Reshaping a nanobody against a bacterial DUF2442 protein

A tryptophan sits in a loop of our target, a bacterial DUF2442 domain-containing protein, with a glutamate and a phenylalanine nearby. Together they offer a binder both aromatic surface and negative charge.

Here is the target: MIPKVIEIKPLEGYRLWLRFHDGTSGTVDLSAELWGPMFEPLKDKNLFAQATIDPELETVTWPNGADLAPEFLYQQTVQS

And here is our starting nanobody: EVQLQESGGGLVQAGGSLRLSCAASGSTSDIYVMGWYRQAPGKQREVVAVIVDNGRTFYVDSVKGRFTISRDNAKNTVYLQMNSLKPEDTAVYYCNVVNRSRRREAEWGKGTLVTVSS

Computed backbone of the complex, before any changes:
């Protein structure tokens, strides 16, 4: 089953607090993920803070179209 | 593989307008995001505006209200309407495309120079 992100709170330091469909929650540090054409612009903290949940993908997306695989976010959350 | 052809750059006085175009050709069916970036001398390339295949747009704060991005999906072409230009907008402008299947990579154009004189 693919994890579903249901709640998000952007935090300082390129971090997100996330809650998933199964009640799992935690903080993910995304500072190492900010590379390449879609993710380098997220180094702008104002843009990073505009992270939302895409209702179709049920994962994190940003206004410039960047998104992250929910399986990746789930794995990072449970390992934290 | 996508090939990109920019046009529309040039010299303009402050307060003026330019319209940039970028046509994509080749394997265009997987294009997800089209965008404009710029690089001024001695600075890093920065995002200016992007448009997602669902029409959602993003602009860097310094160009909001002055620049408008649009795309014609039938022609695989992205446009940047640049109004109220300032000398600070002087840069080489690059278009790019990001494919849905390879979101960590982009195809880049060769760039078009925009010079805004005071």
């Amino acid at each position: 089953m693919i994890p579903k992100v249901i709640e998000i709170k952007p935090l300082e330091g390129y971090r997100l607090w996330l809650r998933f469909h199964d009640g799992t929650s935690g903080t993910v540090d995304l500072s190492a993920e900010l590379w390449g054409p879609m993710f380098e612009p997220l180094k702008d903290k104002n843009l990073f803070a505009q992270a939302t949940i895409d209702p179709e993908l049920e994962t994190v997306t940003w206004p410039n179209g960047a998104d992250l695989a929910p399986e990746f976010l789930y794995q990072q959350t449970v390992q934290s | 593989e996508v090939q990109l052809q920019e046009s529309g750059g040039g010299l303009v006085q402050a307060g003026g307008s330019l319209r940039l175009s970028c046509a994509a050709s080749g394997s265009t069916s997987d294009i997800y995001v089209m965008g404009w970036y710029r690089q001024a001398p001695g600075k890093q390339r920065e995002v200016v505006a992007v448009i997602v295949d669902n029409g959602r747009t993003f602009y860097v704060d310094s160009v909001k209200g002055r620049f408008t991005i649009s795309r014609d999906n039938a022609k695989n072409t992205v446009y940047l309407q640049m109004n109220s230009l300032k000398p600070e907008d002087t840069a080489v402008y690059y278009c790019n495309v990001v494919n849905r299947s390879r979101r960590r990579e982009a195809e880049w154009g060769k760039g078009t120079l925009v010079t805004v004189s005071s």

Every structure and verdict here comes from computation, with no affinity measured. Numbering runs sequentially along each chain. All swaps are in the binder, and each variant is built on the reference, the best design so far.

Variant 1. Computed for arginine 104 to leucine with alanine 106 to phenylalanine: weaker binding. In the starting CDR3, Arg104 forms a salt bridge with the target's Glu33, hydrogen-bonds to the backbone of Glu33 and Trp35, and lies against Trp35 and Phe39. Leucine cannot supply the polar bonds, and phenylalanine may crowd the target's Pro37, where Ala106 rested. The variant cannot be placed reliably, so these reasons are inferences.

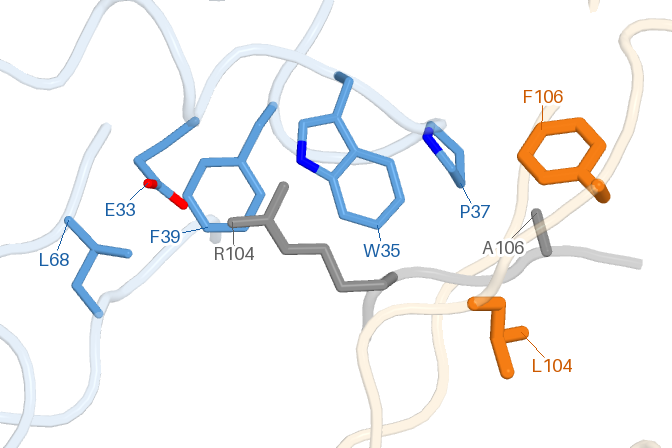
Arginine 104 to leucine and alanine 106 to phenylalanine near the target's Glu33, Trp35, Pro37 and Phe39, with old side chains gray, new ones orange and target residues blue. Each close-up shows one of several predicted models, with close polar atoms joined by dashes; the text follows the consensus of the predictions, so the two can differ.

Variant 2. The binder bearing phenylalanine 58 to valine and arginine 104 to glutamine is predicted to engage the target less tightly than the reference. Phe58, in CDR2, covers the target's Leu47, Pro63 and Asn64. Valine has less reach, and glutamine lacks the charge to pair with Glu33. Either could explain why the pose becomes uncertain.

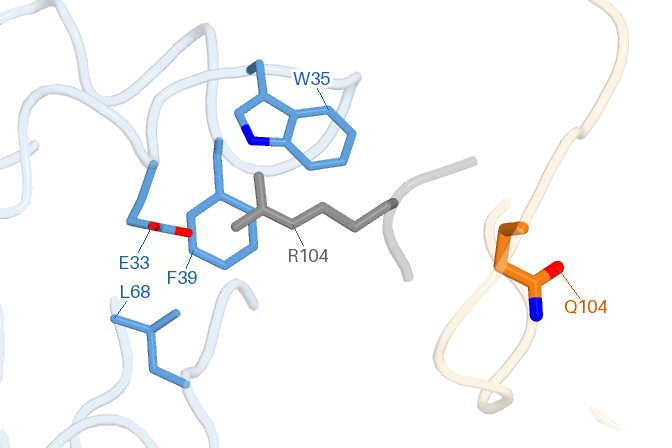
Arginine 104 to glutamine, overlaid on the earlier pose, near the target's Glu33, Trp35 and Phe39.

Variant 3. With phenylalanine 58 and arginine 104 both changed to tryptophan, the modelled complex binds less tightly than the reference. Large rings might suit the target's aromatic patch, but tryptophan cannot replace arginine's salt bridge, and no dependable arrangement emerges.

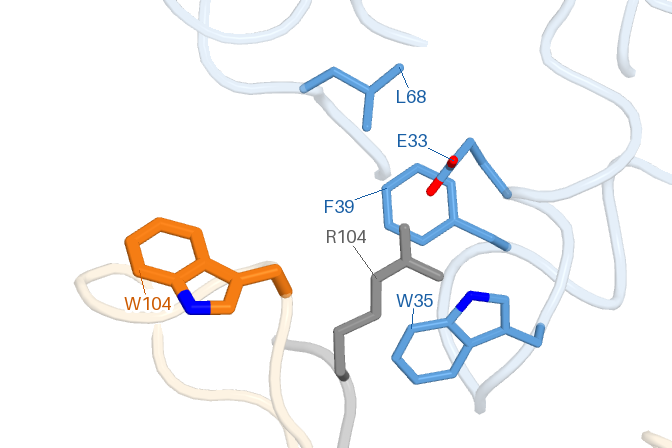
Arginine 104 to tryptophan beside the target's Glu33, Trp35 and Phe39.

Variant 4. Phenylalanine 58 to isoleucine, arginine 104 to tryptophan: predicted binding deteriorates. A smaller side chain at 58 does not rescue Trp104, and the pose stays unresolved. Losing arginine is the common thread so far, though never the only change.

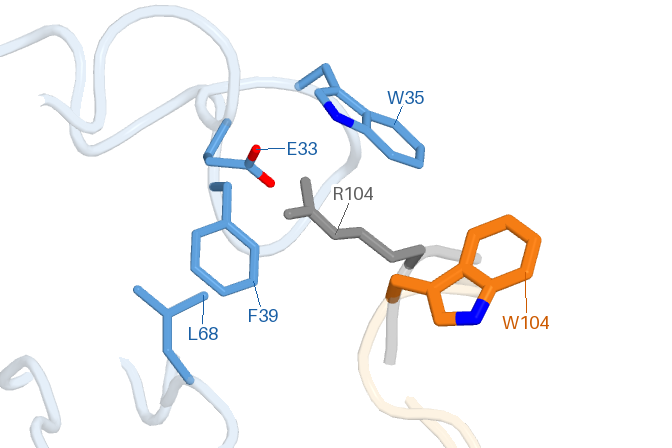
Arginine 104 to tryptophan, overlaid on the earlier pose, near the target's Glu33, Trp35 and Phe39.

Variant 5. Phenylalanine 58 to tyrosine with arginine 103 to isoleucine produces far tighter predicted binding. Tyr58 keeps the ring against the target's Leu47, Pro63 and Asn64. In CDR3, Ile103 only grazes the target around Met38 and Ala66, and Arg103's salt bridge to the target's Asp67 is gone. But the binder's Arg100 now takes up that bridge, while its Tyr32 and Tyr37 gain packing on the target's Gly65 and Pro37, respectively. Perhaps the interface settles better this way, though we cannot apportion the credit. Both swaps enter the new reference.

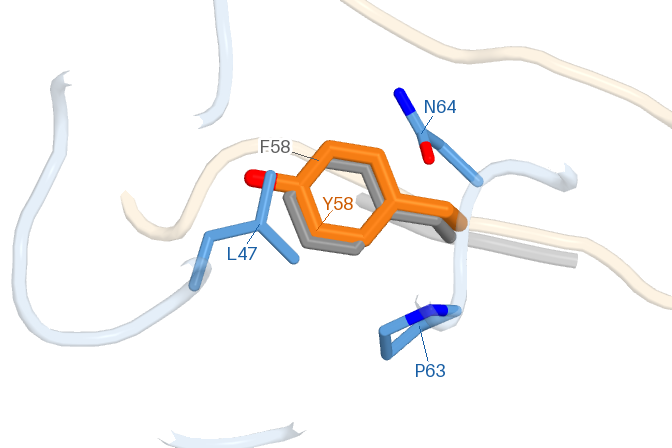
Phenylalanine 58 to tyrosine beside the target's Leu47, Pro63 and Asn64.

Variant 6. Computed for tyrosine 32 to phenylalanine with asparagine 54 to aspartate: essentially unaltered binding. In CDR1, Phe32 still rests on the target's Gly65 but loses the backbone hydrogen bond, which suggests the hydroxyl is dispensable here. Position 54 has no stable contact either way. The binder's Arg56 trades a hydrogen bond to the target's Pro63 backbone for one to Thr61, and Tyr37 loses its packing on Pro37. We keep the reference.

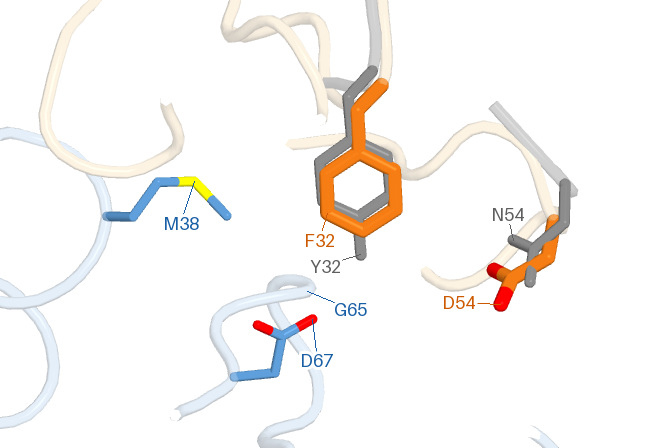
Tyrosine 32 to phenylalanine and asparagine 54 to aspartate, with the target's Met38, Gly65 and Asp67.

Variant 7. The binder bearing tyrosine 32 to methionine and tyrosine 58 to aspartate is expected to engage the target far less tightly. Both rings go, and a negative charge lands where tyrosine covered the target's Leu47 and Pro63. That is plausibly costly, but there is no trustworthy pose to inspect.

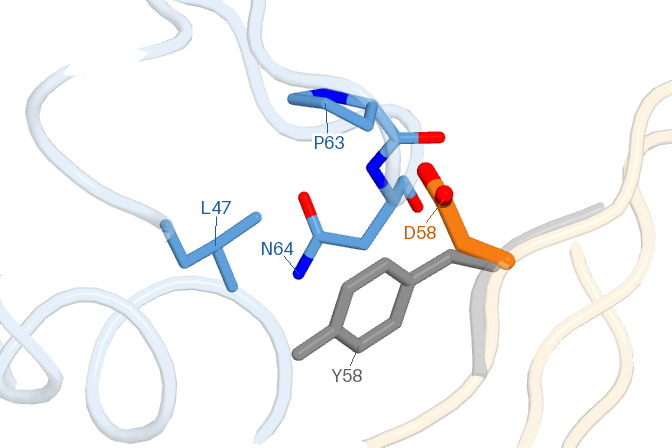
Tyrosine 58 to aspartate, overlaid on the earlier pose, near the target's Leu47, Pro63 and Asn64.

Variant 8. With tyrosine 58 to valine and isoleucine 103 to leucine, the modelled complex binds less tightly than the reference. Val58 touches the target's Pro63 and Asn64 but falls short of Leu47, while Leu103 settles against Met38. The binder's Val52 and Val98 gain packing, but its Tyr37 and Trp108 lose theirs on Pro37, and Arg56 loses a bond to the target's Trp62 backbone. The shorter reach at 58 is a likely contributor.

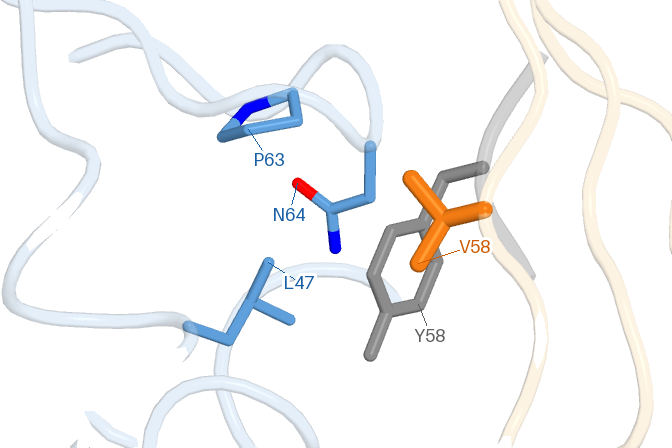
Tyrosine 58 to valine beside the target's Leu47, Pro63 and Asn64.

Variant 9. Asparagine 99 to isoleucine, isoleucine 103 to arginine: predicted binding deteriorates sharply, and the pose becomes unreliable. Arg103 was compatible with the starting complex, and Asn99 has no regular target contact, so contacts do not explain the size of this drop. Asn99 may help shape CDR3.

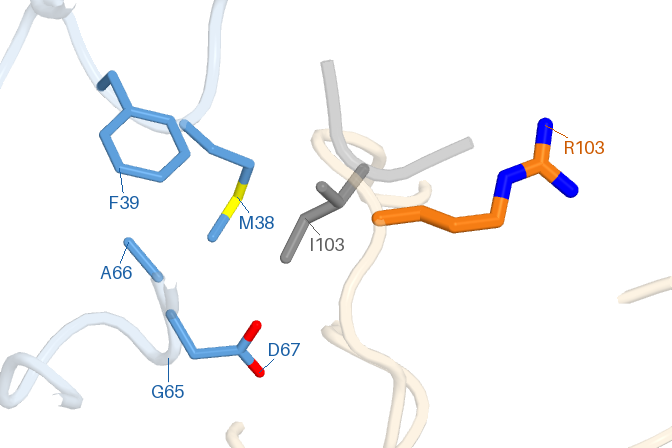
Isoleucine 103 to arginine near the target's Met38, Phe39, Ala66 and Asp67.

Variant 10. Tyrosine 32 to arginine with arginine 104 to aspartate produces far looser predicted binding, with no clear placement. Aspartate would bring a negative charge toward the target's Glu33, turning attraction into repulsion, and the ring over Gly65 goes too.

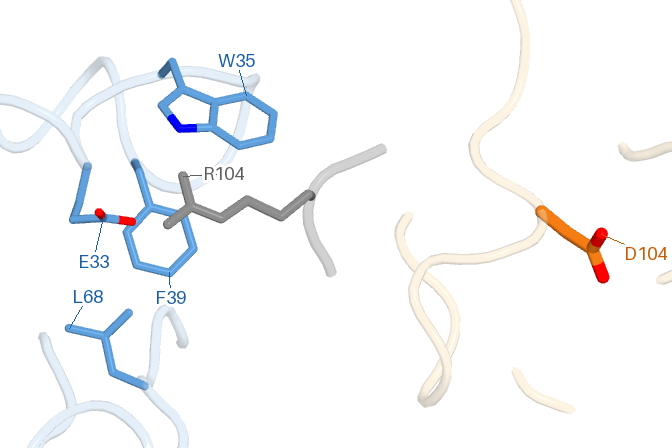
Arginine 104 to aspartate, overlaid on the earlier pose, near the target's Glu33, Trp35 and Phe39.

Variant 11. Computed for valine 98 to threonine with arginine 104 to serine: much weaker binding. Threonine puts a hydroxyl where Val98 meets the target's hydrophobic Met38, and serine is probably too short to span Glu33, Trp35 and Phe39. The pose is too uncertain to tell us more.

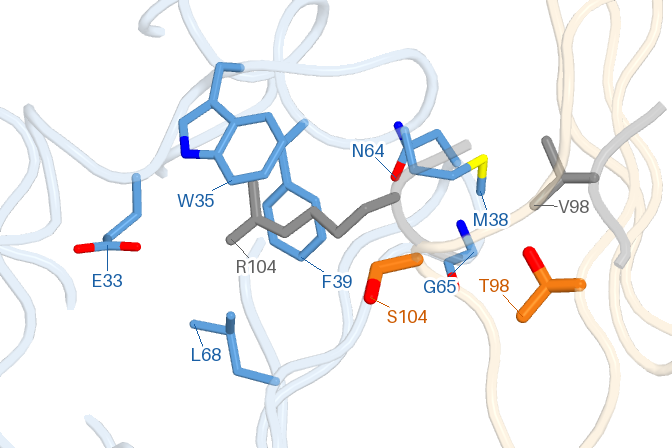
Arginine 104 to serine and valine 98 to threonine near the target's Glu33, Trp35, Met38 and Phe39.

Variant 12. The binder bearing isoleucine 103 to leucine and alanine 106 to arginine is predicted to engage the target far less tightly, without a convincing pose. Leu103 still allowed a defined complex in variant 8, so suspicion falls on Arg106, long and charged where a methyl group met the target's Pro37.

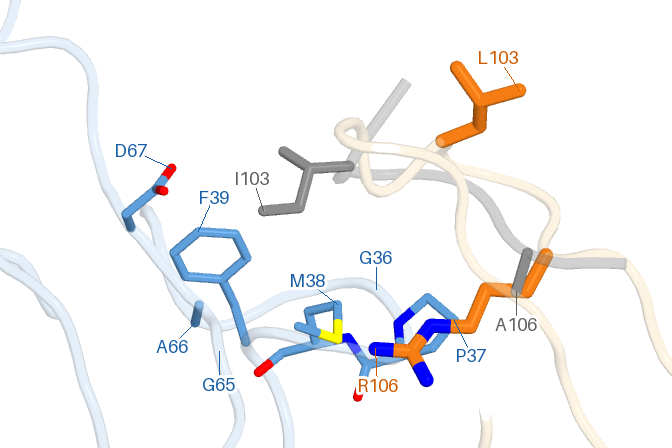
Isoleucine 103 to leucine and alanine 106 to arginine, overlaid on the earlier pose, near the target's Pro37, Met38 and Ala66.

Variant 13. With tyrosine 32 to phenylalanine and arginine 104 to glycine, the modelled complex binds far less tightly and loses its definite arrangement. Phe32 was tolerated in variant 6, which points to Gly104: it leaves no side chain for the target's Glu33, Trp35 and Phe39.

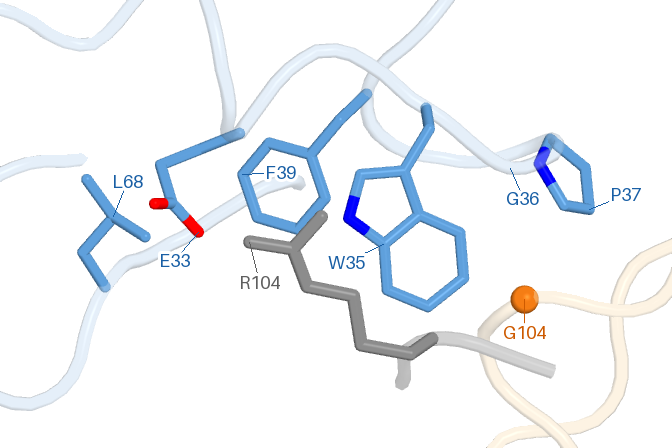
Arginine 104 to glycine near the target's Glu33, Trp35 and Phe39.

Variant 14. Tyrosine 32 to tryptophan, tyrosine 58 to aspartate: predicted binding falls steeply, and the placement is doubtful. Unlike variant 7, this one keeps a ring at 32, so the shared Asp58 looks unwelcome, although tryptophan could also crowd the target's Gly65.

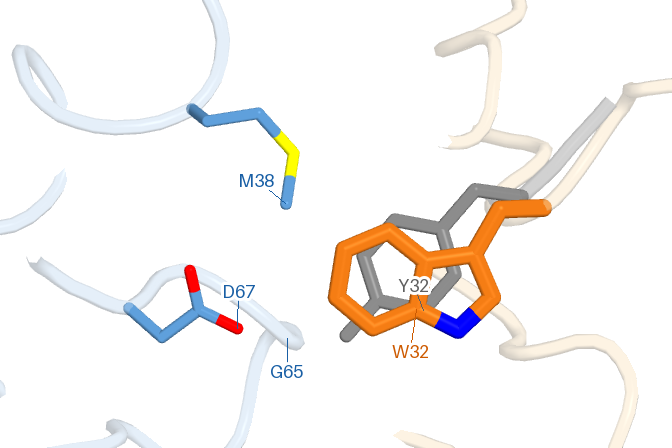
Tyrosine 32 to tryptophan, overlaid on the earlier pose, near the target's Met38, Gly65 and Asp67.

Variant 15. Asparagine 54 to aspartate with threonine 57 to isoleucine produces tighter predicted binding. In CDR2, Asp54 makes no lasting contact, and Ile57, like threonine, only brushes the target's Pro63. The binder's Arg56 again switches from the Pro63 backbone to Thr61, but it did so in variant 6, also with Asp54, for no net gain. The contacts leave this improvement unexplained. Both swaps enter the new reference.

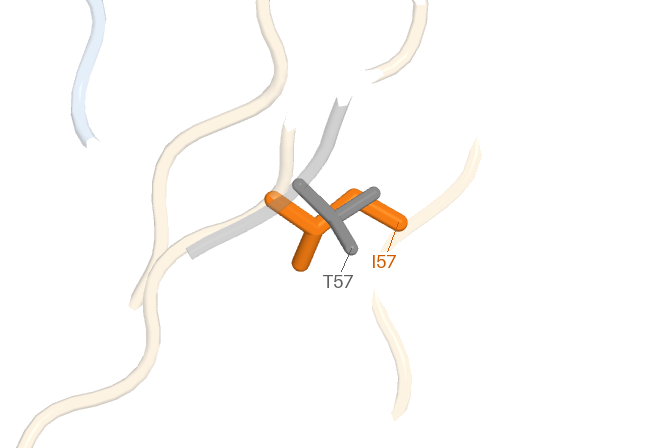
Threonine 57 to isoleucine, with no target residue close enough to be drawn.

Variant 16. Computed for arginine 56 to methionine with arginine 104 to tyrosine: much weaker binding, with no credible pose. Methionine cannot donate Arg56's hydrogen bonds to the target's Thr61 and Trp62 backbone, and tyrosine cannot form the salt bridge to Glu33. Either loss could matter.

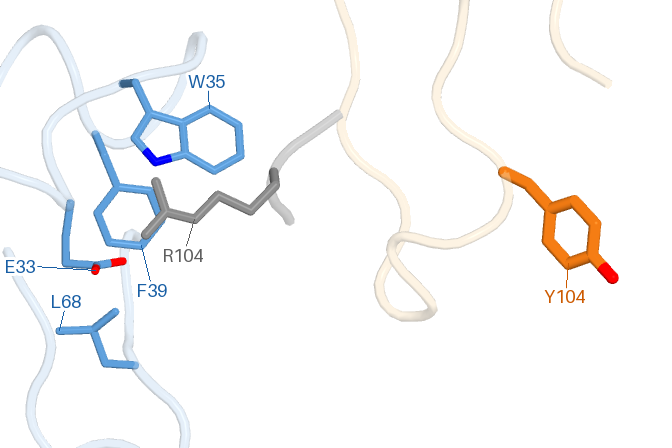
Arginine 104 to tyrosine, overlaid on the earlier pose, near the target's Glu33, Trp35 and Phe39.

Our best design is variant 15, carrying Asp54, Ile57, Tyr58 and Ile103. It has a confidently modelled interface and is predicted to bind far better than the start.

Its sequence is: EVQLQESGGGLVQAGGSLRLSCAASGSTSDIYVMGWYRQAPGKQREVVAVIVDDGRIYYVDSVKGRFTISRDNAKNTVYLQMNSLKPEDTAVYYCNVVNRSRIREAEWGKGTLVTVSS

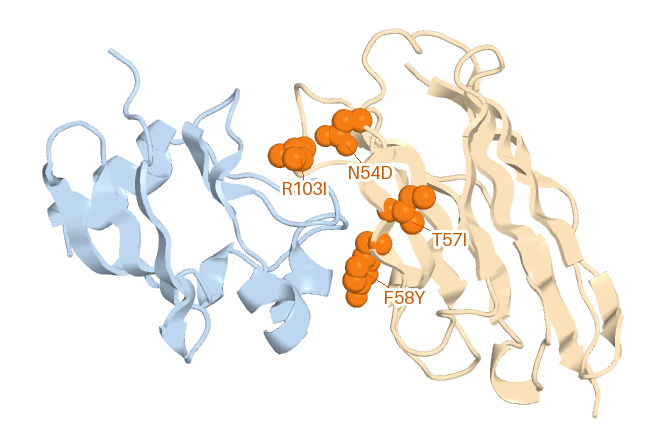
The final complex, with the target pale blue, the binder pale orange and side chains that differ from the start as orange spheres.

So what does this target want? The predictions favor arginine at binder position 104, whose length, charge and hydrogen-bond donors suit Glu33, Trp35 and Phe39. Every variant lacking it fares worse, though each carries another swap. They also favor Arg100 facing the target's Asp67, and Arg56 reaching Thr61 and Trp62.

Around these, the models favor a ring at 58 for the target's Leu47 and Asn64, and tyrosine or phenylalanine at 32 over Gly65. The binder's Val33, Val98 and Ile103 provide hydrophobic cover for Met38, while its small Ala106 joins framework Tyr37 and Trp108 on Pro37. On this paired evidence, avoid aspartate at 58, bulk at 106, isoleucine at 99 and, above all, giving up Arg104.